Q: What is the starting design, and how does it sit on its target?

A: It is a nanobody aimed at a SinR family protein from Burkholderiaceae, and the prediction finds no reliable placement for it. All structures and outcomes here are computed, so experiments might show something different.

Q: The target sequence is: MSIYFVGYDLTKKPFQNYENLIAAIKRYEGYWGNLDSTWLISTNQTAEQIRDNLVQHIHKDDRLLVAKIAPEAAWTDSFSEPAKKWLRGTIPGA

The starting nanobody is: DVQLVESGGGLVQPGGSLRLSCAASESIRSIKRLAWYRQGPGEQRELVAVILSSGTTDYADSVKGRFTISRDNAKNMVYLLMSNLRPEDTAVYYCNREGKDPWGQGTQVTVSS

Computed backbone of the complex, before any changes:
Amino acid sequence: MSIYFVGYDLTKKPFQNYENLIAAIKRYEGYWGNLDSTWLISTNQTAEQIRDNLVQHIHKDDRLLVAKIAPEAAWTDSFSEPAKKWLRGTIPGA
Amino acid sequence: DVQLVESGGGLVQPGGSLRLSCAASESIRSIKRLAWYRQGPGEQRELVAVILSSGTTDYADSVKGRFTISRDNAKNMVYLLMSNLRPEDTAVYYCNREGKDPWGQGTQVTVSS
């Protein structure tokens, strides 16, 4: 299992595809969505496979980035306790 | 985390109007996407209206021309102005950022004679 950062800018059709994108993200075994337009996901897939899966749910001119993160992360205290617990339990070096 | 609290629901006759309010616990200025959803009896929650930080709005086909979403960044408020209400608009209405947990309690709108 690897952890990926997923970020996007959906400005072209803000209504039409958004629910499908969110549903597609939530089909991954692990997900974390406590930032705007940003998720962490846990999967065996590659960044390219994740991009190909998610890109079908956005406009061709929208932006999407998928990046594998190293097993190191830090966060501020202002997240909720469940959100912080997920980060501590899911990111191996965290 | 931003908490969003819905209010302004009530009983209204068909053809009537109602303005829902959504009070945020923190600044909404930097929140990219805010939206209203609704859930009718026995139904799944559905997206009704969206507003981006840019001011861009969009709507479900069933409410286009009747509903207007707006945001007041200075007051940390999101609004849904509903006009020409129909019985099928009866639902619990929710304000949410980007469709993400957690959800508020919602505010009930009932359109009935």

How are they numbered?

A: Sequentially along each chain, without an antibody numbering scheme. Substitutions are always in the binder, and each trial is compared with the parent, the best design so far.

Q: What does D101E do in CDR3?

A: It ranks about the same, so the parent stays. Glutamate keeps the negative charge and adds a little reach, but neither version has a dependable pose from which to read contacts.

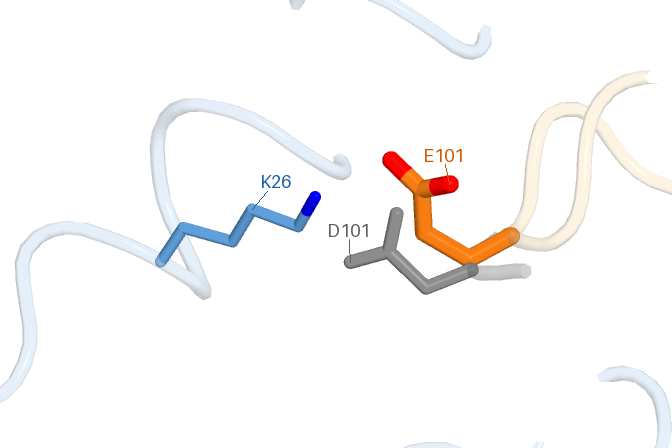
D101E is shown with target K26, the old side chain in gray, the new one in orange and the target in blue. Dashes in these pictures mark polar contacts in a single prediction; a bond that most other predictions lack is treated as absent in the text.

Q: What about R97N, also in CDR3?

A: It brings a large predicted gain and becomes the parent. The binder now has a defined pose, with N97 hydrogen-bonding to target D36. Arginine might seem the natural partner for an aspartate, but the shorter, neutral asparagine may let the loop fit where the long side chain does not.

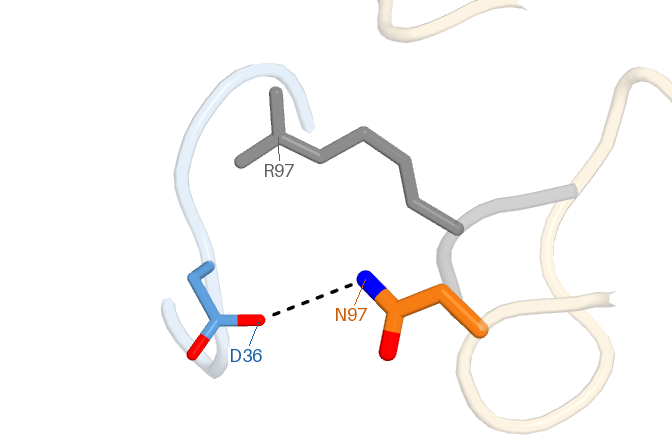
R97N is shown with target D36.

Q: How does V50E in CDR2 fare?

A: It ranks far worse. V50 rests against target P14 and F15. Glutamate still touches both and hydrogen-bonds to the F15 backbone, but the pose shifts. Binder R33 loses its bonds to the backbone of target L10 and P14, and takes over from binder R45 in a salt bridge with target E19. New polar contacts elsewhere do not compensate. A charge probably suits this nonpolar patch poorly.

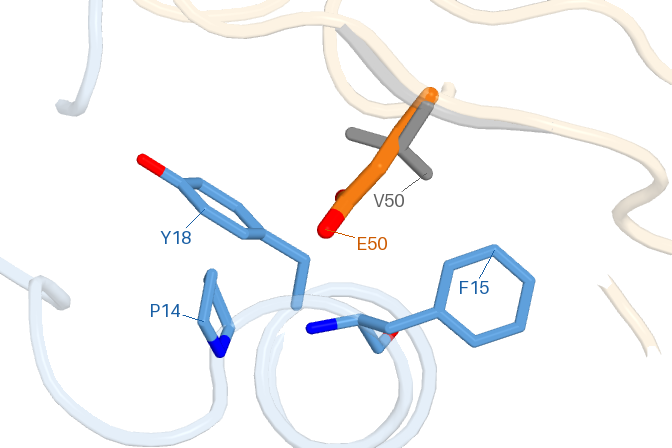
V50E is shown with target P14, F15 and Y18, the old binder laid onto the new pose.

Q: And I31R/T56L, spanning CDR1 and CDR2?

A: The pair is predicted to bind far worse. In the parent, I31 grazes target D36 and T56 lies against target P14. With both replaced, the binder's placement becomes uncertain, and the loss cannot be assigned to either substitution.

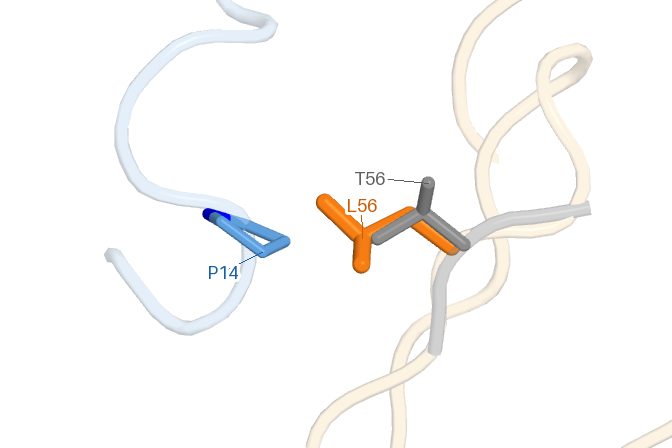
T56L is shown with target P14.

Q: What happens with D101A?

A: It is predicted to diminish binding. In the parent, D101 forms a salt bridge with target K26, which alanine only brushes. The neighboring binder residue K100 also loses its hydrogen bond to the backbone of target L35. The charge pair may therefore help hold this stretch of CDR3 in place.

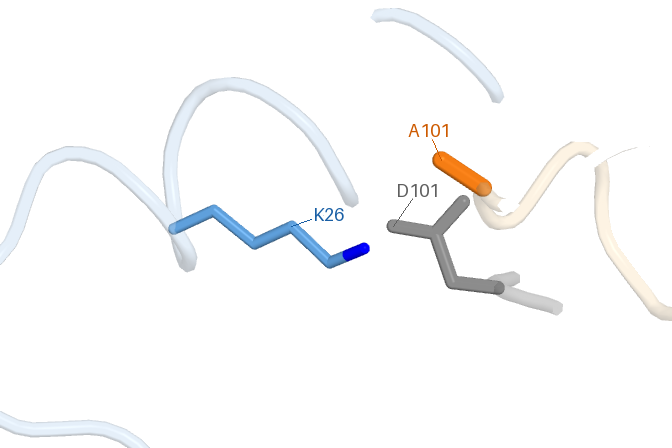
D101A is shown with target K26.

Q: What does D58S do in CDR2?

A: The ranking is essentially unchanged, and the parent is kept. Like aspartate, serine lies against target P14 and F15, and it adds a hydrogen bond to the F15 backbone with no evident benefit. The negative charge appears dispensable here.

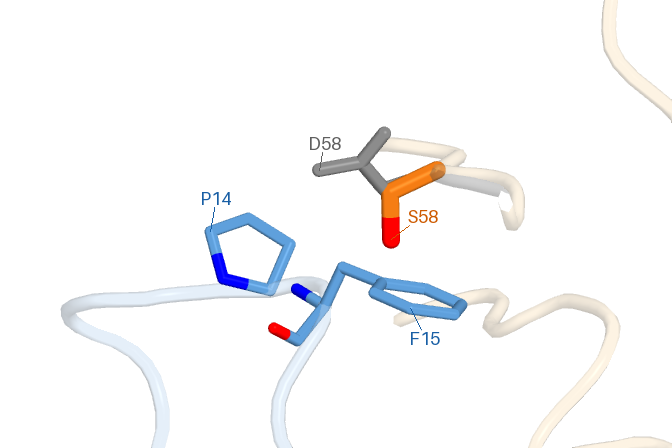
D58S is shown with target P14 and F15.

Q: How about E98P in CDR3?

A: It is a predicted loss. E98 leans on target Y8 and hydrogen-bonds to Y8 and S37, though it sits near the like charge of target D36. Proline gives up those contacts and only skims target I22. Other contacts rearrange, and binder R45 loses its salt bridge with target E19. Proline's short reach and rigid backbone probably cost more than removing the repulsion saves.

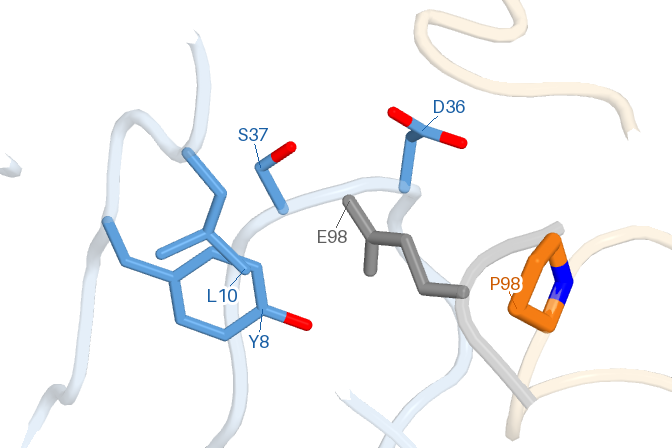
E98P is shown with target Y8, L10, D36 and S37.

Q: What comes of I31F/K32R in CDR1?

A: The combination ranks worse. F31 is as marginal a contact for target D36 as I31 is. Position 32 trades a backbone hydrogen bond to D36 for a salt bridge with target D9. That trade may be unfavorable, but the phenylalanine could also be responsible.

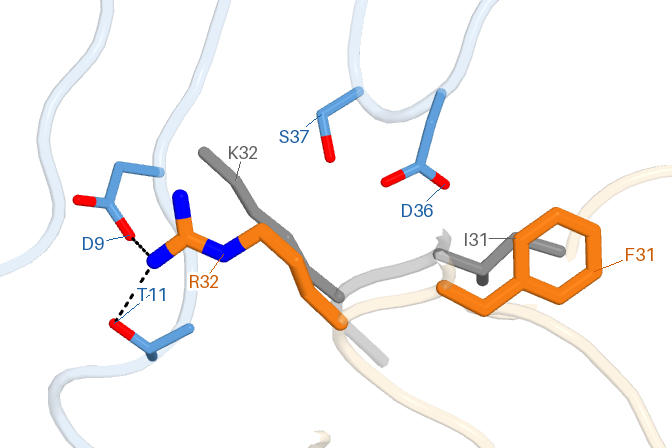
K32R and I31F are shown with target D9, T11, D36 and S37.

Q: What is the outcome of D58F?

A: A large predicted loss. Aspartate sits against target P14 and F15, whereas with phenylalanine the binder has no trustworthy pose. An aromatic ring could in principle complement those residues, but it may be too bulky for the space.

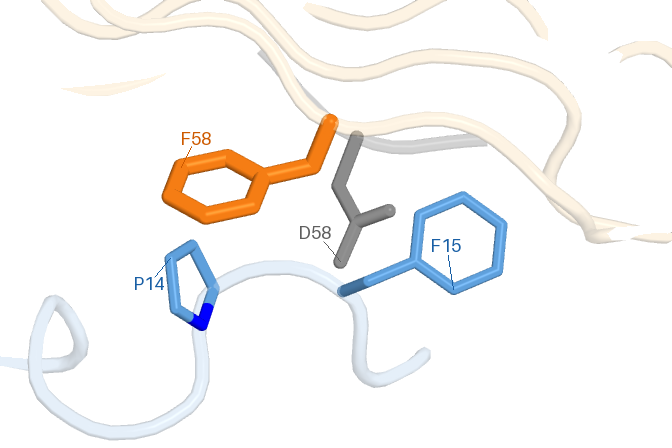
D58F is shown with target P14 and F15.

Q: And D58K?

A: It is predicted to bind worse. Lysine keeps contact with target P14 and F15, but binder T56 loses its contact with P14. The longer side chain may disturb how CDR2 lies, although the reversed charge could matter too.

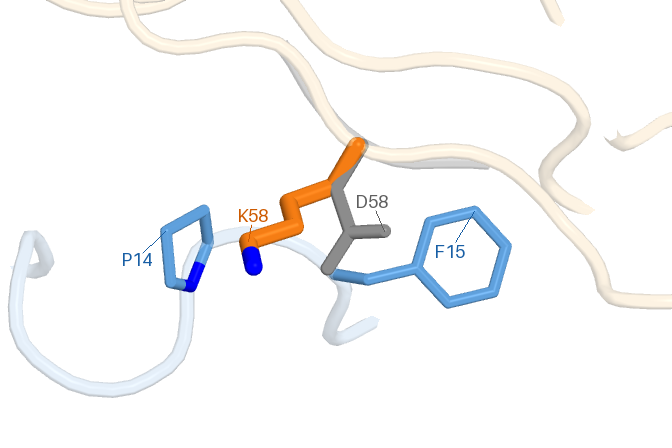
D58K is shown with target P14 and F15.

Q: How does D58E compare with the parent?

A: It ranks worse. Glutamate has the same charge as aspartate and touches the same target residues, P14 and F15, so the contacts do not explain the result. Since serine is tolerated while phenylalanine, lysine and glutamate all lose ground, size looks like the constraint at position 58.

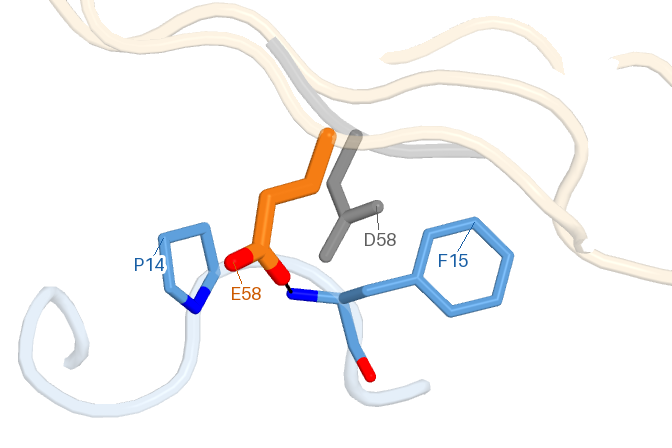
D58E is shown with target P14 and F15.

Q: What does K100G do in CDR3?

A: It is predicted to diminish binding sharply. K100 lies along target I22 and W39 and hydrogen-bonds to the L35 backbone. With glycine, the pose is no longer reliable. Lysine's hydrocarbon stem and charged tip probably act together as an anchor, and glycine may also loosen the loop.

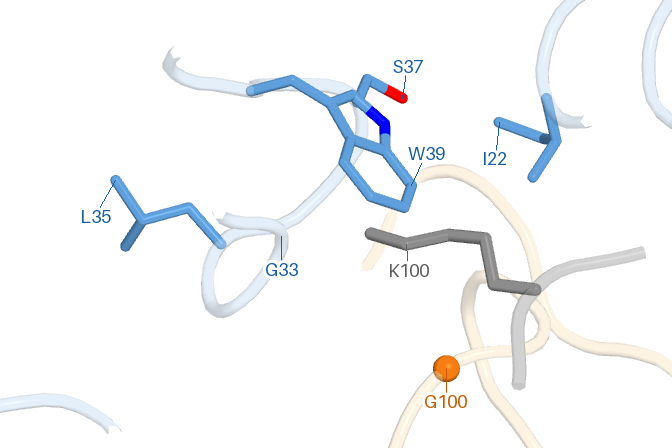
K100G is shown with target I22, G33, L35, S37 and W39.

Q: What about S30Q in CDR1?

A: Predicted binding stays about level, so the parent stands. Serine and glutamine both make only glancing contact with target D36, as suits a position at the rim of the interface. A hydrogen bond appears between binder D1 and target S80, without apparent effect.

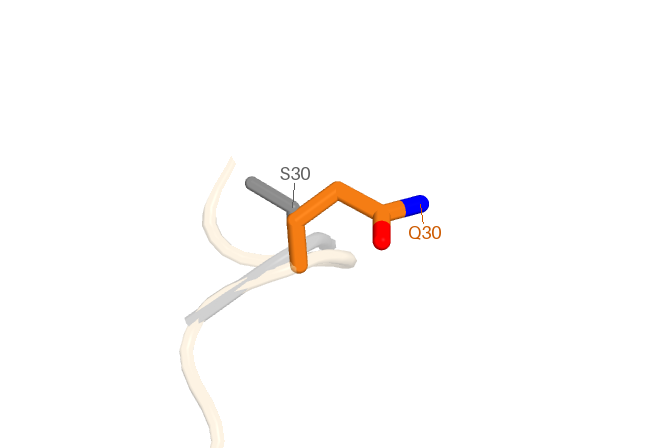
S30Q is shown, with no target residue close enough to be drawn.

Q: How does Y59S/K100R turn out?

A: It ranks better and becomes the parent. Position 59, in CDR2, only brushes target F15 before and after. R100 keeps lysine's contact with target W39 and its bond to the L35 backbone, and adds a hydrogen bond to target Y8. Contact with target I22 passes from position 100 to binder E98, while the bonds from N97 to target D36 and from E98 to target S37 disappear.

Arginine's broad tip offers more hydrogen-bond donors, which could explain the gain, but neither substitution is tested alone.

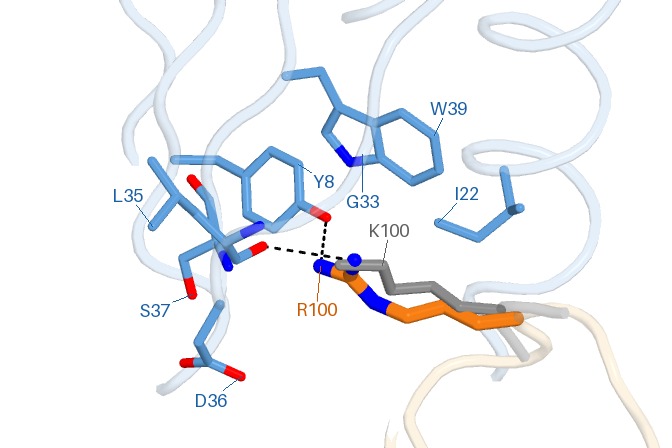
K100R is shown with target Y8, I22, G33, L35, D36, S37 and W39.

Q: What does R100Y do?

A: It ranks far worse. Tyrosine hydrogen-bonds to target Y8, W39 and the S37 backbone, and rests on I22 and W39. However, arginine's bond to the L35 backbone is gone, and binder E98 no longer nestles against Y8 and I22. The rigid ring may crowd that neighbor, and the positive charge near target D36 may be missed. A well-connected side chain can still make a poorer interface.

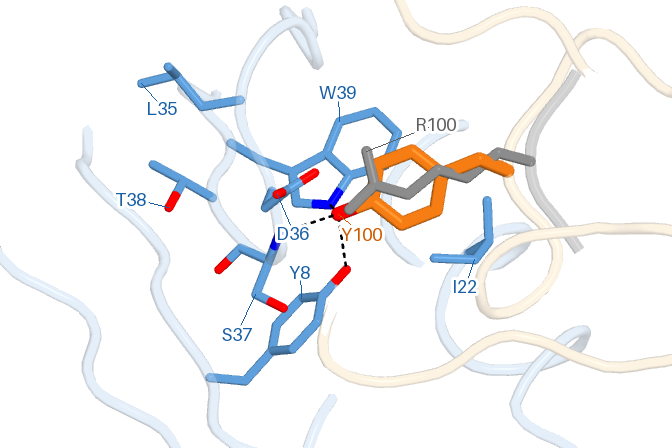
R100Y is shown with target Y8, I22, L35, D36, S37 and W39.

Q: And E98M?

A: It is predicted to boost binding and is carried forward. Methionine gives up glutamate's hydrogen bond to target Y8, but fits against Y8, L10, Y18 and I22, and removes a negative charge near target D36. Binder R100 gains contact with D36, while binder R33 loses some with L10. This largely hydrophobic pocket seems to suit a flexible nonpolar side chain, which can reach surfaces that proline does not.

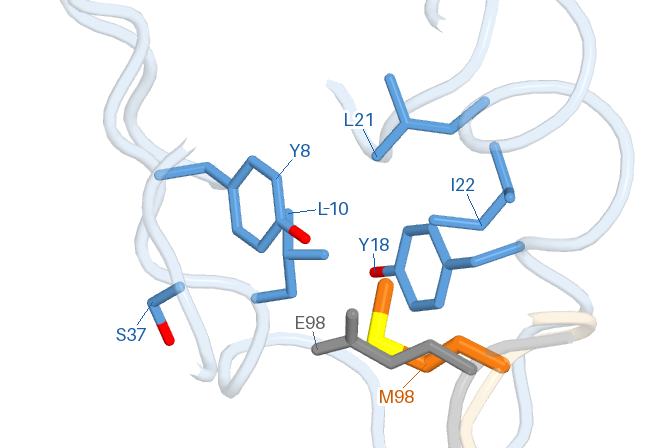
E98M is shown with target Y8, L10, Y18, L21, I22 and S37.

Q: Which design is best overall?

A: The one carrying Y59S/R97N/E98M/K100R. It ranks far better than the start and has a confidently predicted interface.

Its sequence is: DVQLVESGGGLVQPGGSLRLSCAASESIRSIKRLAWYRQGPGEQRELVAVILSSGTTDSADSVKGRFTISRDNAKNMVYLLMSNLRPEDTAVYYCNNMGRDPWGQGTQVTVSS

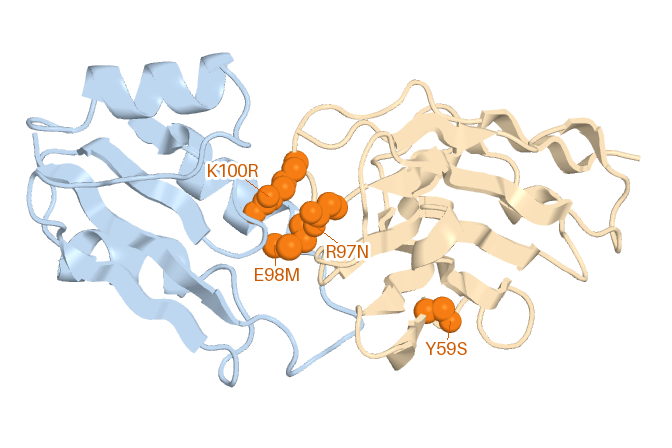
The final complex is shown with the target in pale blue, the binder in pale orange and the side chains that differ from the start as orange spheres.

Q: What does this target want from a binder?

A: In CDR3, the predictions favor a flexible hydrophobic residue at 98, set among target Y8, L10, Y18 and I22. They favor a long, positive side chain at 100, lying on target W39 and bonding to the backbone around L35, and an acidic residue at 101, opposite target K26. Asparagine is favored over arginine at 97, perhaps for fit, since its bond to target D36 does not persist.

At the target's P14 and F15, they favor nonpolar valine at binder position 50 and a small residue at 58, with binder L47, L52, T56 and A60 also covering the patch. Binder R33 bonds to the backbone of target L10, P14 and Q16, and the K32 backbone bonds to target D36. In the framework, Y37, R45 and W103 meet target E19. Most of these supporting positions are not varied alone, so their preferences remain open.

The predictions disfavor glutamate at 50, larger side chains at 58, proline at 98, glycine or tyrosine at 100, and alanine at 101. They also suggest that an extra hydrogen bond or salt bridge is worth little if it disturbs the surrounding fit.